# A nanobody against a DUF4439 domain-containing protein

The nanobody covers a patch where helices meet short loops on a DUF4439 domain-containing protein from Nocardioidaceae. This surface mixes nonpolar side chains with acidic ones and exposed backbone.

Target sequence: MVDPSPTRRTLSRRTLVTGGLAVGAAATVLPGCSVDTPLRRDDSPRPRPLAPDVAVATTALAELRAARRAVAATTRRFPALRAALDPVGSMHRAHEASLVDAVPRGADPSTPVTPYAVPRRRPAALRALQQREQELHERLATLAARAQSGEFARLLASMGAGVQQRLATWPVS

Starting nanobody: QVQLVESGGGLVQAEGSLRLSCLVSGDIFGSYSVGWYRQAPGKQREFVARIFIIGYLEYADSVRGRFTISKDNSKKTLYLQMGSLQPEDTAVYYCRLGSSRSYWGQGTQVTVSS

Folding the sequences together gives this model.
């Protein structure tokens, strides 16, 4: 009969044992996803990657890259909009730079370039871009709510506020 | 207007310890990953340790288990606790915020004597 250690986790040394349970899914000790065997005995508690927050960061990064490309394509098609759209483009580039910093090396997603189809007429192009910015704002708010790191959630919320600020002063066609 | 000021460097005997500090001015401390790099004489600057804004810690293999990176958001200060120091740890240590747009400190000298 196996007697579990008395109540207390006596832990410092063998916590590991089950502290994670993550091991619960651990049946799947794939090398890429494992908090692996040998680690458990010597591992002192240390911050672990927040796997959901890596996914949130890579999703946000892909969204910001797409937004930056859409603004650039619209400006290329309609150079007269440059003065109005340059602040929006600059904002997206700055947000992209911050999110690249949030992603561990090797986790930055391979992002296929999907061409953005600029509407043929300037007023329609501006409205389409405005709609994309509205959707981006909403997606950033959703991602901020999903983030587990408080600092990261605040970063995403700040980005969403920046998008909303530009929407509040959006050029009228 | 962002400044990074390192401190805590100096001369220490092998097997000794030092704690480096980096005080960050401005409101951007919580908005970037933060880390330490070092440059030994005649060598390229190399990564030491980093805290990603998502909370992940990363260490160079040469310092894993001997150095501990941490930060105090209320004091806007990044730390590097260096233990079991060896002569090969002798270098100028630099504090860094960010990656593609980054801010660097002026560095602090660490010299480990045998």

Numbering is sequential along each chain, without an antibody scheme. All structures are predicted, and every effect comes from a model's scoring of the interface rather than from measurement.

At the start, the binder's CDR2 loop lies across target Ala102, Val103, Pro104, Phe152 and Leu155. Binder Ser33 and Ser99 hydrogen-bond to target Asp101, while framework residues Lys71 and Asn73 engage target Glu151. Each step mutates the current lead, initially this design, and is compared with it.

## The surface around target Asp101 and Pro104

Step 1 is Y56P, replacing a CDR2 tyrosine that rests against target Pro104. The calculation disfavors it, and the mutation is dropped. No reliable pose emerges. Perhaps this arrangement needs the ring's broad surface, or cannot accommodate proline's restricted backbone.

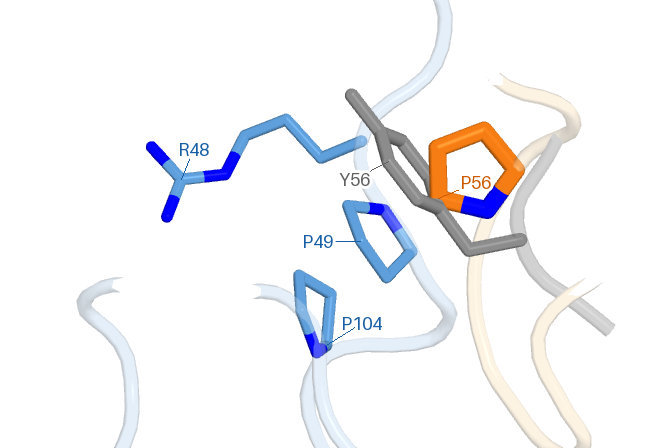
Y56P near target Arg48, Pro49 and Pro104, with the old side chain gray, the new one orange and target residues blue. Throughout, dashed lines are the polar contacts of just the one model drawn; the description keeps to bonds found in a majority of the models.

Step 2, Y32K, changes a CDR1 tyrosine that only grazes target Asp101. The result is a predicted loss, leaving the lead unchanged. The model cannot place the variant confidently, and so faint an original contact does not explain why.

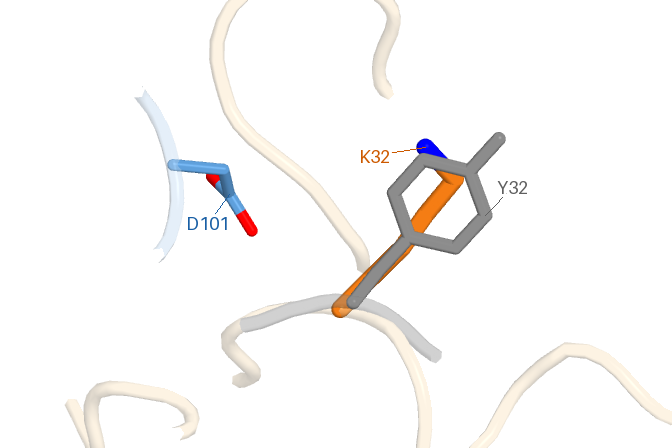
Y32K beside target Asp101.

In step 3, Y56V puts a small branched side chain in place of the ring on target Pro104. This variant is inferior by the score and is set aside. Its pose is also uncertain; valine may cover too little surface in this arrangement.

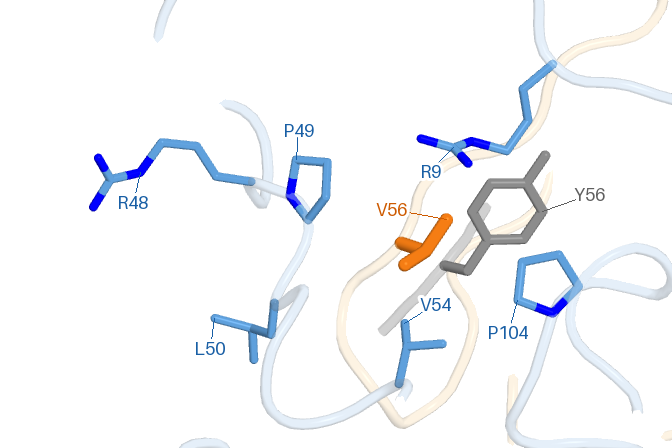
Y56V with target residues including Leu50, Val54 and Pro104.

Step 4 combines Y32K, I54T and S99K. Binder Tyr32 skims target Asp101, Ser99 in CDR3 hydrogen-bonds to it, and Ile54 in CDR2 packs against target Asp53, Ala102, Pro104 and Phe152. The calculation favors the trio, which becomes the current lead.

In the shifted pose, Lys32 still only skims Asp101, and Thr54 keeps the contacts with Asp53 and Phe152. Lys99 lies against Asp101, retains a backbone hydrogen bond to it, and bonds to the backbone of target Val100 and Val103. Binder Phe52 gains target Ala102, while Ser33 loses its bond to Asp101's backbone. Lysine's reach toward backbone carbonyls plausibly helps, but no single mutation can be credited.

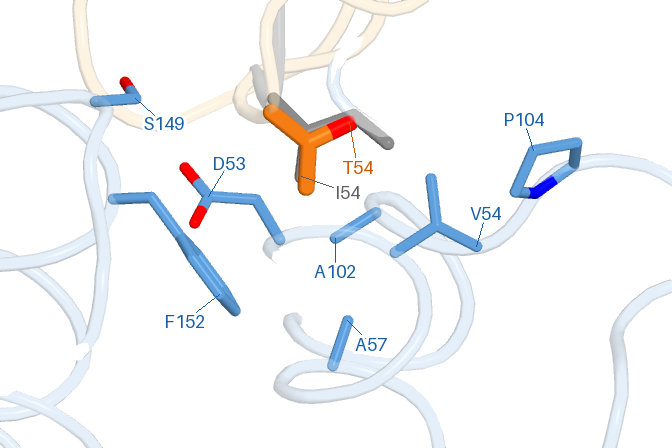
I54T among target residues including Asp53, Ala102, Pro104 and Phe152.

Step 5 brings together K32D, Y56R and R101Q. Binder Lys32 brushes target Asp101, Tyr56 now rests on target Val54 and Pro104, and binder Arg101 in CDR3 has no stable partner. A large predicted loss follows, so none is kept. The pose is unreliable. An acid near Asp101 or a charge on the nonpolar patch could be responsible, but these effects cannot be separated.

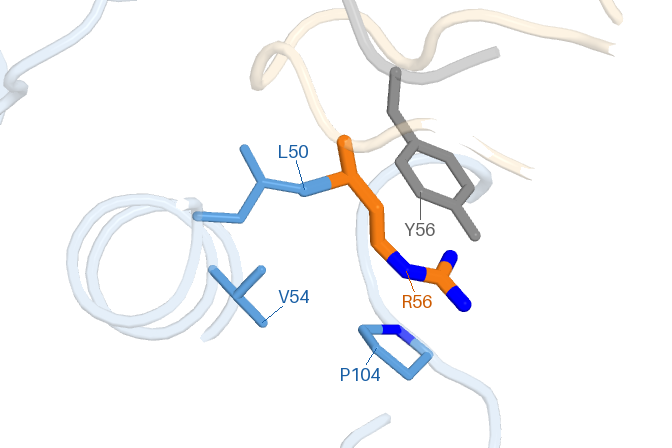
Y56R with target Leu50, Val54 and Pro104.

Step 6, S100D, adds negative charge at a CDR3 serine that makes no consistent target contact. It is superior by the score and joins the lead. The pose shifts, but binder Asp100 only grazes target Val100 and Asp101, so the contacts leave the gain unexplained.

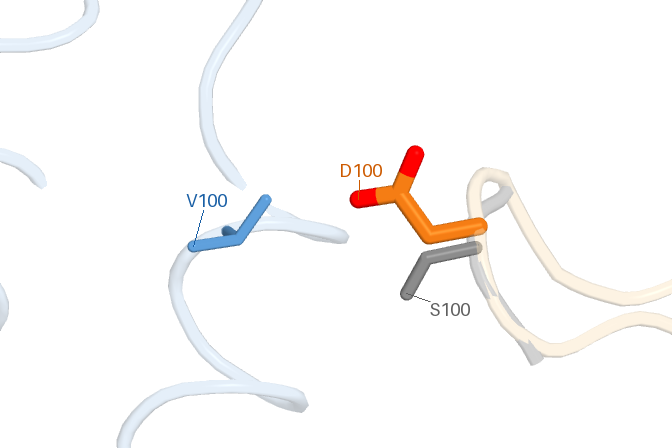
S100D near target Val100, with the old binder laid onto the new pose.

## CDR2 and neighboring CDR1

Step 7 makes G30L, F52Y and T54N. Gly30 in CDR1 brushes target Glu151, Phe52 covers target Ala102, Val103 and Pro104, and Thr54 meets target Asp53 and Phe152. The set is strongly disfavored by the calculation and discarded. No dependable pose results. Leucine may crowd CDR1, or asparagine may pack poorly without threonine's methyl group, but the cause is not isolated.

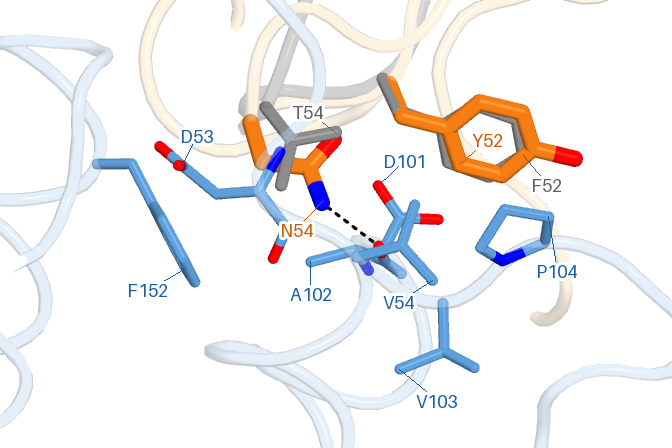
T54N and F52Y with target residues including Asp53, Ala102, Pro104 and Phe152.

Step 8, F52K, replaces the ring on target Ala102, Val103 and Pro104 with a flexible, charged chain. It is far inferior by the score, and Phe52 stays. The model finds no convincing placement, probably because lysine is a poor substitute for a flat face against this nonpolar stretch.

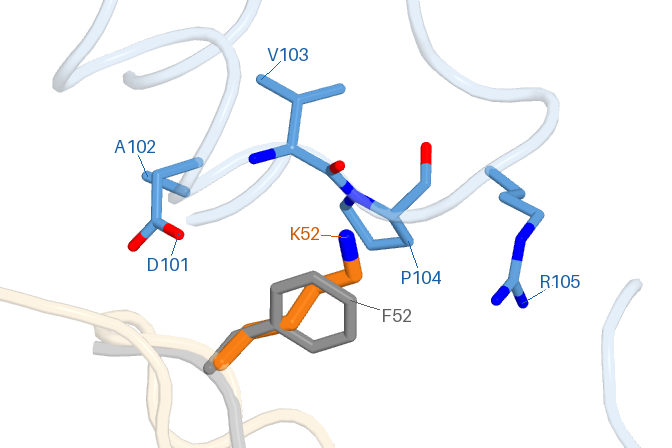
F52K beside target Asp101 through Arg105, with the variant laid onto the earlier design's pose.

With G30S, step 9 adds a small side chain where glycine just reaches target Glu151. The calculation is essentially indifferent, so Gly30 remains. The pose moves, but serine's contact is equally faint, suggesting that its hydroxyl finds little to do.

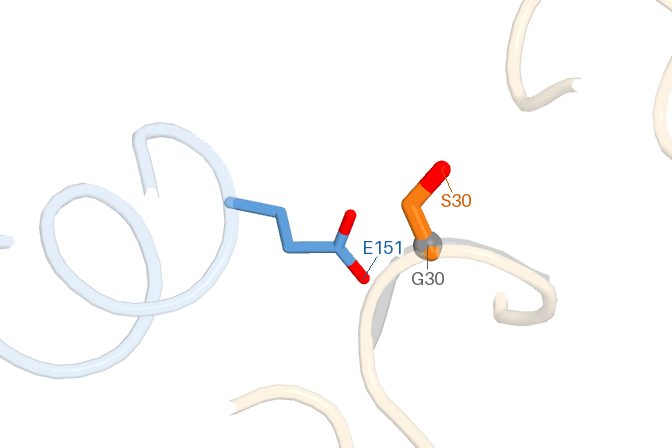
G30S beside target Glu151.

Step 10 tries F52R at the ring covering target Ala102, Val103 and Pro104. The predicted loss is large, and the lead stands. In a different pose, arginine touches Val103 and Pro104 and hydrogen-bonds to the backbone of target Asp101, but no longer packs on Ala102. The new bond apparently cannot compensate for losing the aromatic ring.

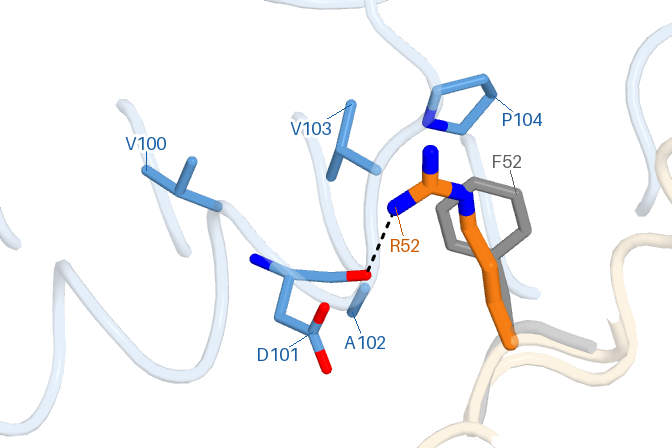
F52R alongside target Val100 through Pro104.

Step 11 is I53L. This CDR2 isoleucine packs against target Ala102, Glu151, Phe152 and Leu155, and its backbone hydrogen-bonds to target Ser149. The two designs are about level by the score, so isoleucine stays. Leucine keeps all these contacts except Ala102. As the pose shifts, binder Thr54 picks up that residue, including a bond to its backbone, along with target Val54. These changes may roughly cancel.

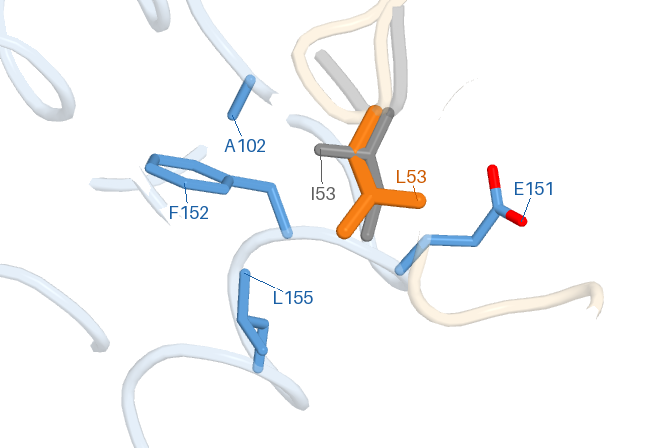
I53L among target Ala102, Glu151, Phe152 and Leu155.

Step 12 applies Y56P to the current lead, where the tyrosine lies on target Val54 and Pro104. The outcome is a predicted gain, and proline is carried forward. It keeps both contacts and adds target Leu50. With the accompanying shift, binder Thr54 packs on target Val54 and Ala102 and hydrogen-bonds to Ala102's backbone.

Proline may let CDR2 settle closer. The same mutation was disfavored in step 1, so its value seems to depend on the mutations adopted since.

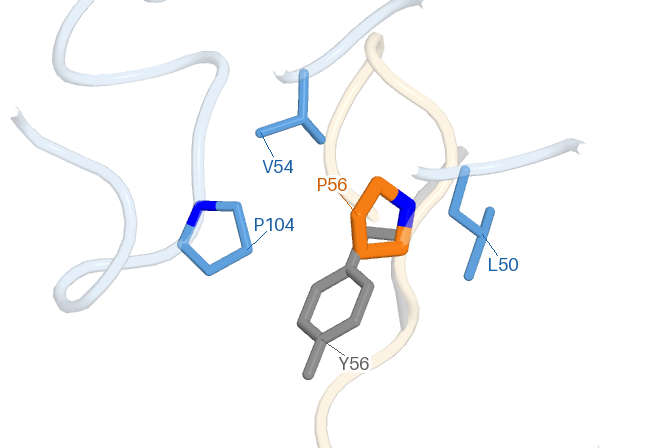
Y56P with target Leu50, Val54 and Pro104, the old binder laid onto the new pose.

In step 13, F52Y alone adds a hydroxyl to the ring on target Ala102, Val103 and Pro104. There is no clear predicted change, and Phe52 is retained. Tyrosine preserves that packing, although binder Ile53 loses target Glu151 as the pose adjusts. Together with the lysine and arginine variants, this suggests that the aromatic ring is what matters.

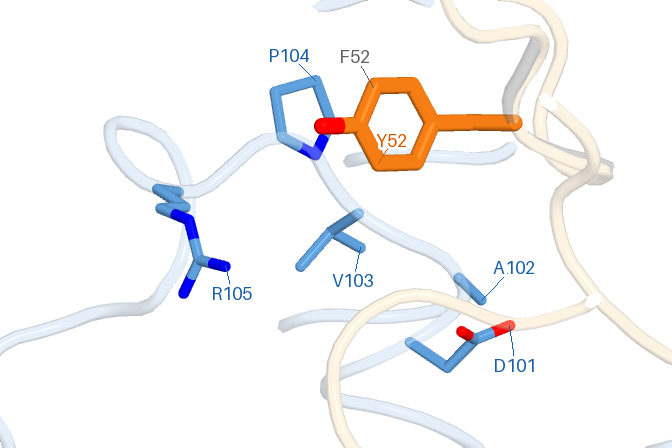
F52Y beside target Asp101 through Arg105, with the old binder laid onto the new pose.

Step 14, T54I, restores the starting residue. Threonine currently packs against target Asp53, Val54, Ala102 and Phe152 and hydrogen-bonds to Ala102's backbone. The calculation strongly disfavors the reversal, so Thr54 stays.

Isoleucine touches target Asp53, Val103 and Phe152 and bonds to Ala102 backbone to backbone. In the shifted pose, both it and binder Pro56 are without target Val54. Threonine's smaller size and hydroxyl probably suit this partly polar site better, at least with Pro56 present.

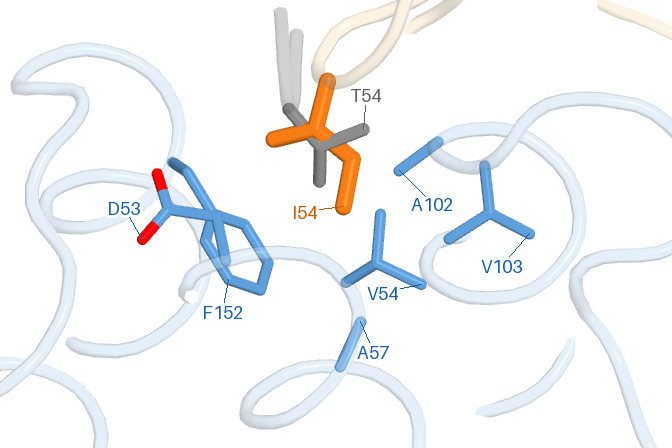
T54I among target residues including Asp53, Val54, Ala102 and Phe152.

Step 15, I53F, enlarges the residue that sits against target Ala102, Glu151, Phe152 and Leu155 and bonds to Ser149. The score places it far below the lead, and it is dropped. Phenylalanine keeps the nonpolar partners but loses Glu151 and Ser149. Binder Lys71 and Asn73 also release Glu151, and Lys99 loses its bond to target Val100, although Ser33 regains Asp101's backbone. The bulky ring probably pushes the binder out of register with its polar partners.

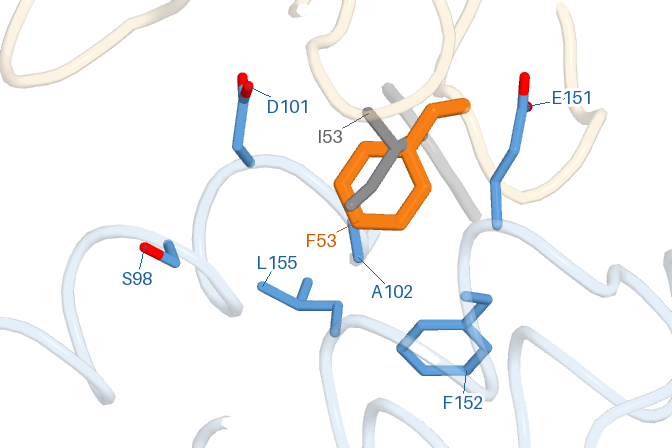
I53F among target residues including Ala102, Glu151, Phe152 and Leu155.

## The rim of the interface

Step 16, G55W, installs tryptophan at a CDR2 glycine that only brushes target Leu50. The calculation rates it about the same, and Gly55 remains. The pose shifts and the ring lies against target Gln148 and Ser149. There seems to be room here, but covering these polar residues apparently offers little.

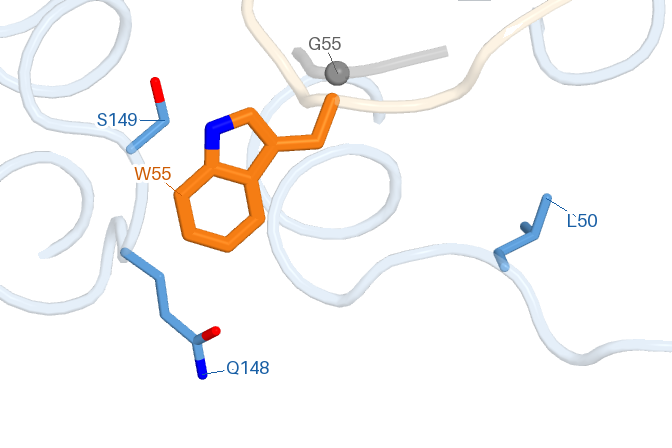
G55W with target Leu50, Gln148 and Ser149.

Step 17, S102G, removes the side chain from a CDR3 serine with no lasting target contact. The variant is favored by the calculation and becomes the lead. Glycine has no stable contact either, but in the shifted pose binder Asp100 forms a salt bridge with target Arg105, and Lys99 packs against that arginine. Glycine's backbone freedom may help CDR3 present these neighbors.

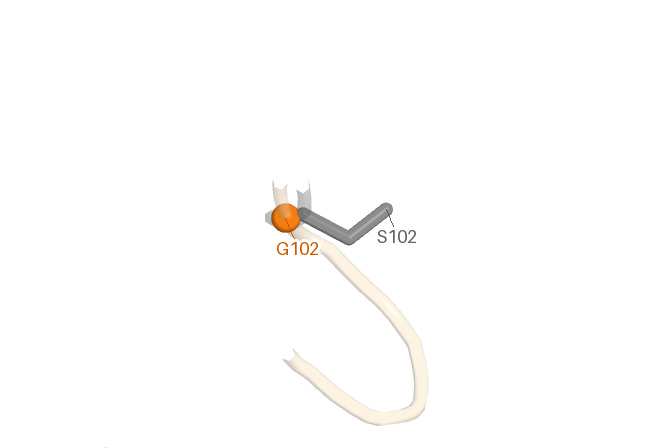
S102G, with the old binder laid onto the new pose and no target residue close enough to draw.

## What the target wants from a binder

The best design carries Y32K, I54T, Y56P, S99K, S100D and S102G. It is far superior to the start by the score, and its predicted interface is confident.

Final nanobody: QVQLVESGGGLVQAEGSLRLSCLVSGDIFGSKSVGWYRQAPGKQREFVARIFITGPLEYADSVRGRFTISKDNSKKTLYLQMGSLQPEDTAVYYCRLGKDRGYWGQGTQVTVSS

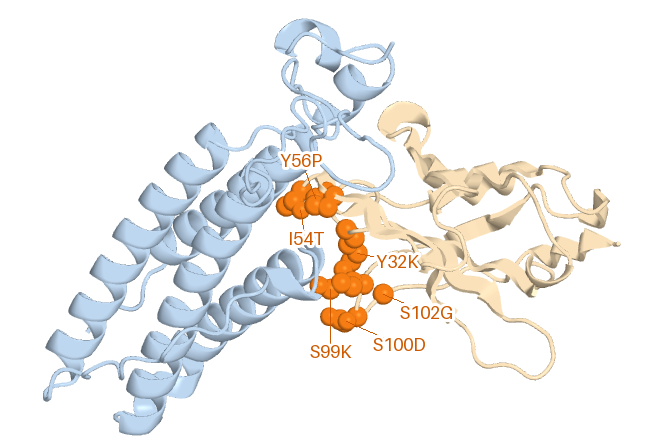
The final complex, with the target pale blue, the binder pale orange and side chains that differ from the start as orange spheres.

The predictions favor a closely fitted CDR2. Binder position 52 needs an aromatic ring over target Ala102, Val103 and Pro104, and position 53 needs isoleucine or leucine against target Phe152 and Leu155. Small, polar threonine suits position 54. Proline at 56 fits against target Val54 and Pro104, but is favored only in the later background.

Polar contacts surround this core. Binder Ser33 and Lys99 hold target Asp101 and nearby backbone, Lys71 and Asn73 hold target Glu151, and Asp100 pairs with target Arg105 once binder Gly102 is present. Binder Arg50 and Lys99 also lie near Arg105, so some like-charge repulsion may remain.

The predictions argue against positive charge at binder position 52, a bulky ring at 53, and isoleucine at 54 in the refined loop. They favor preserving the overall fit, since an added contact can bring nothing, while a mutation away from the target can help its neighbors engage.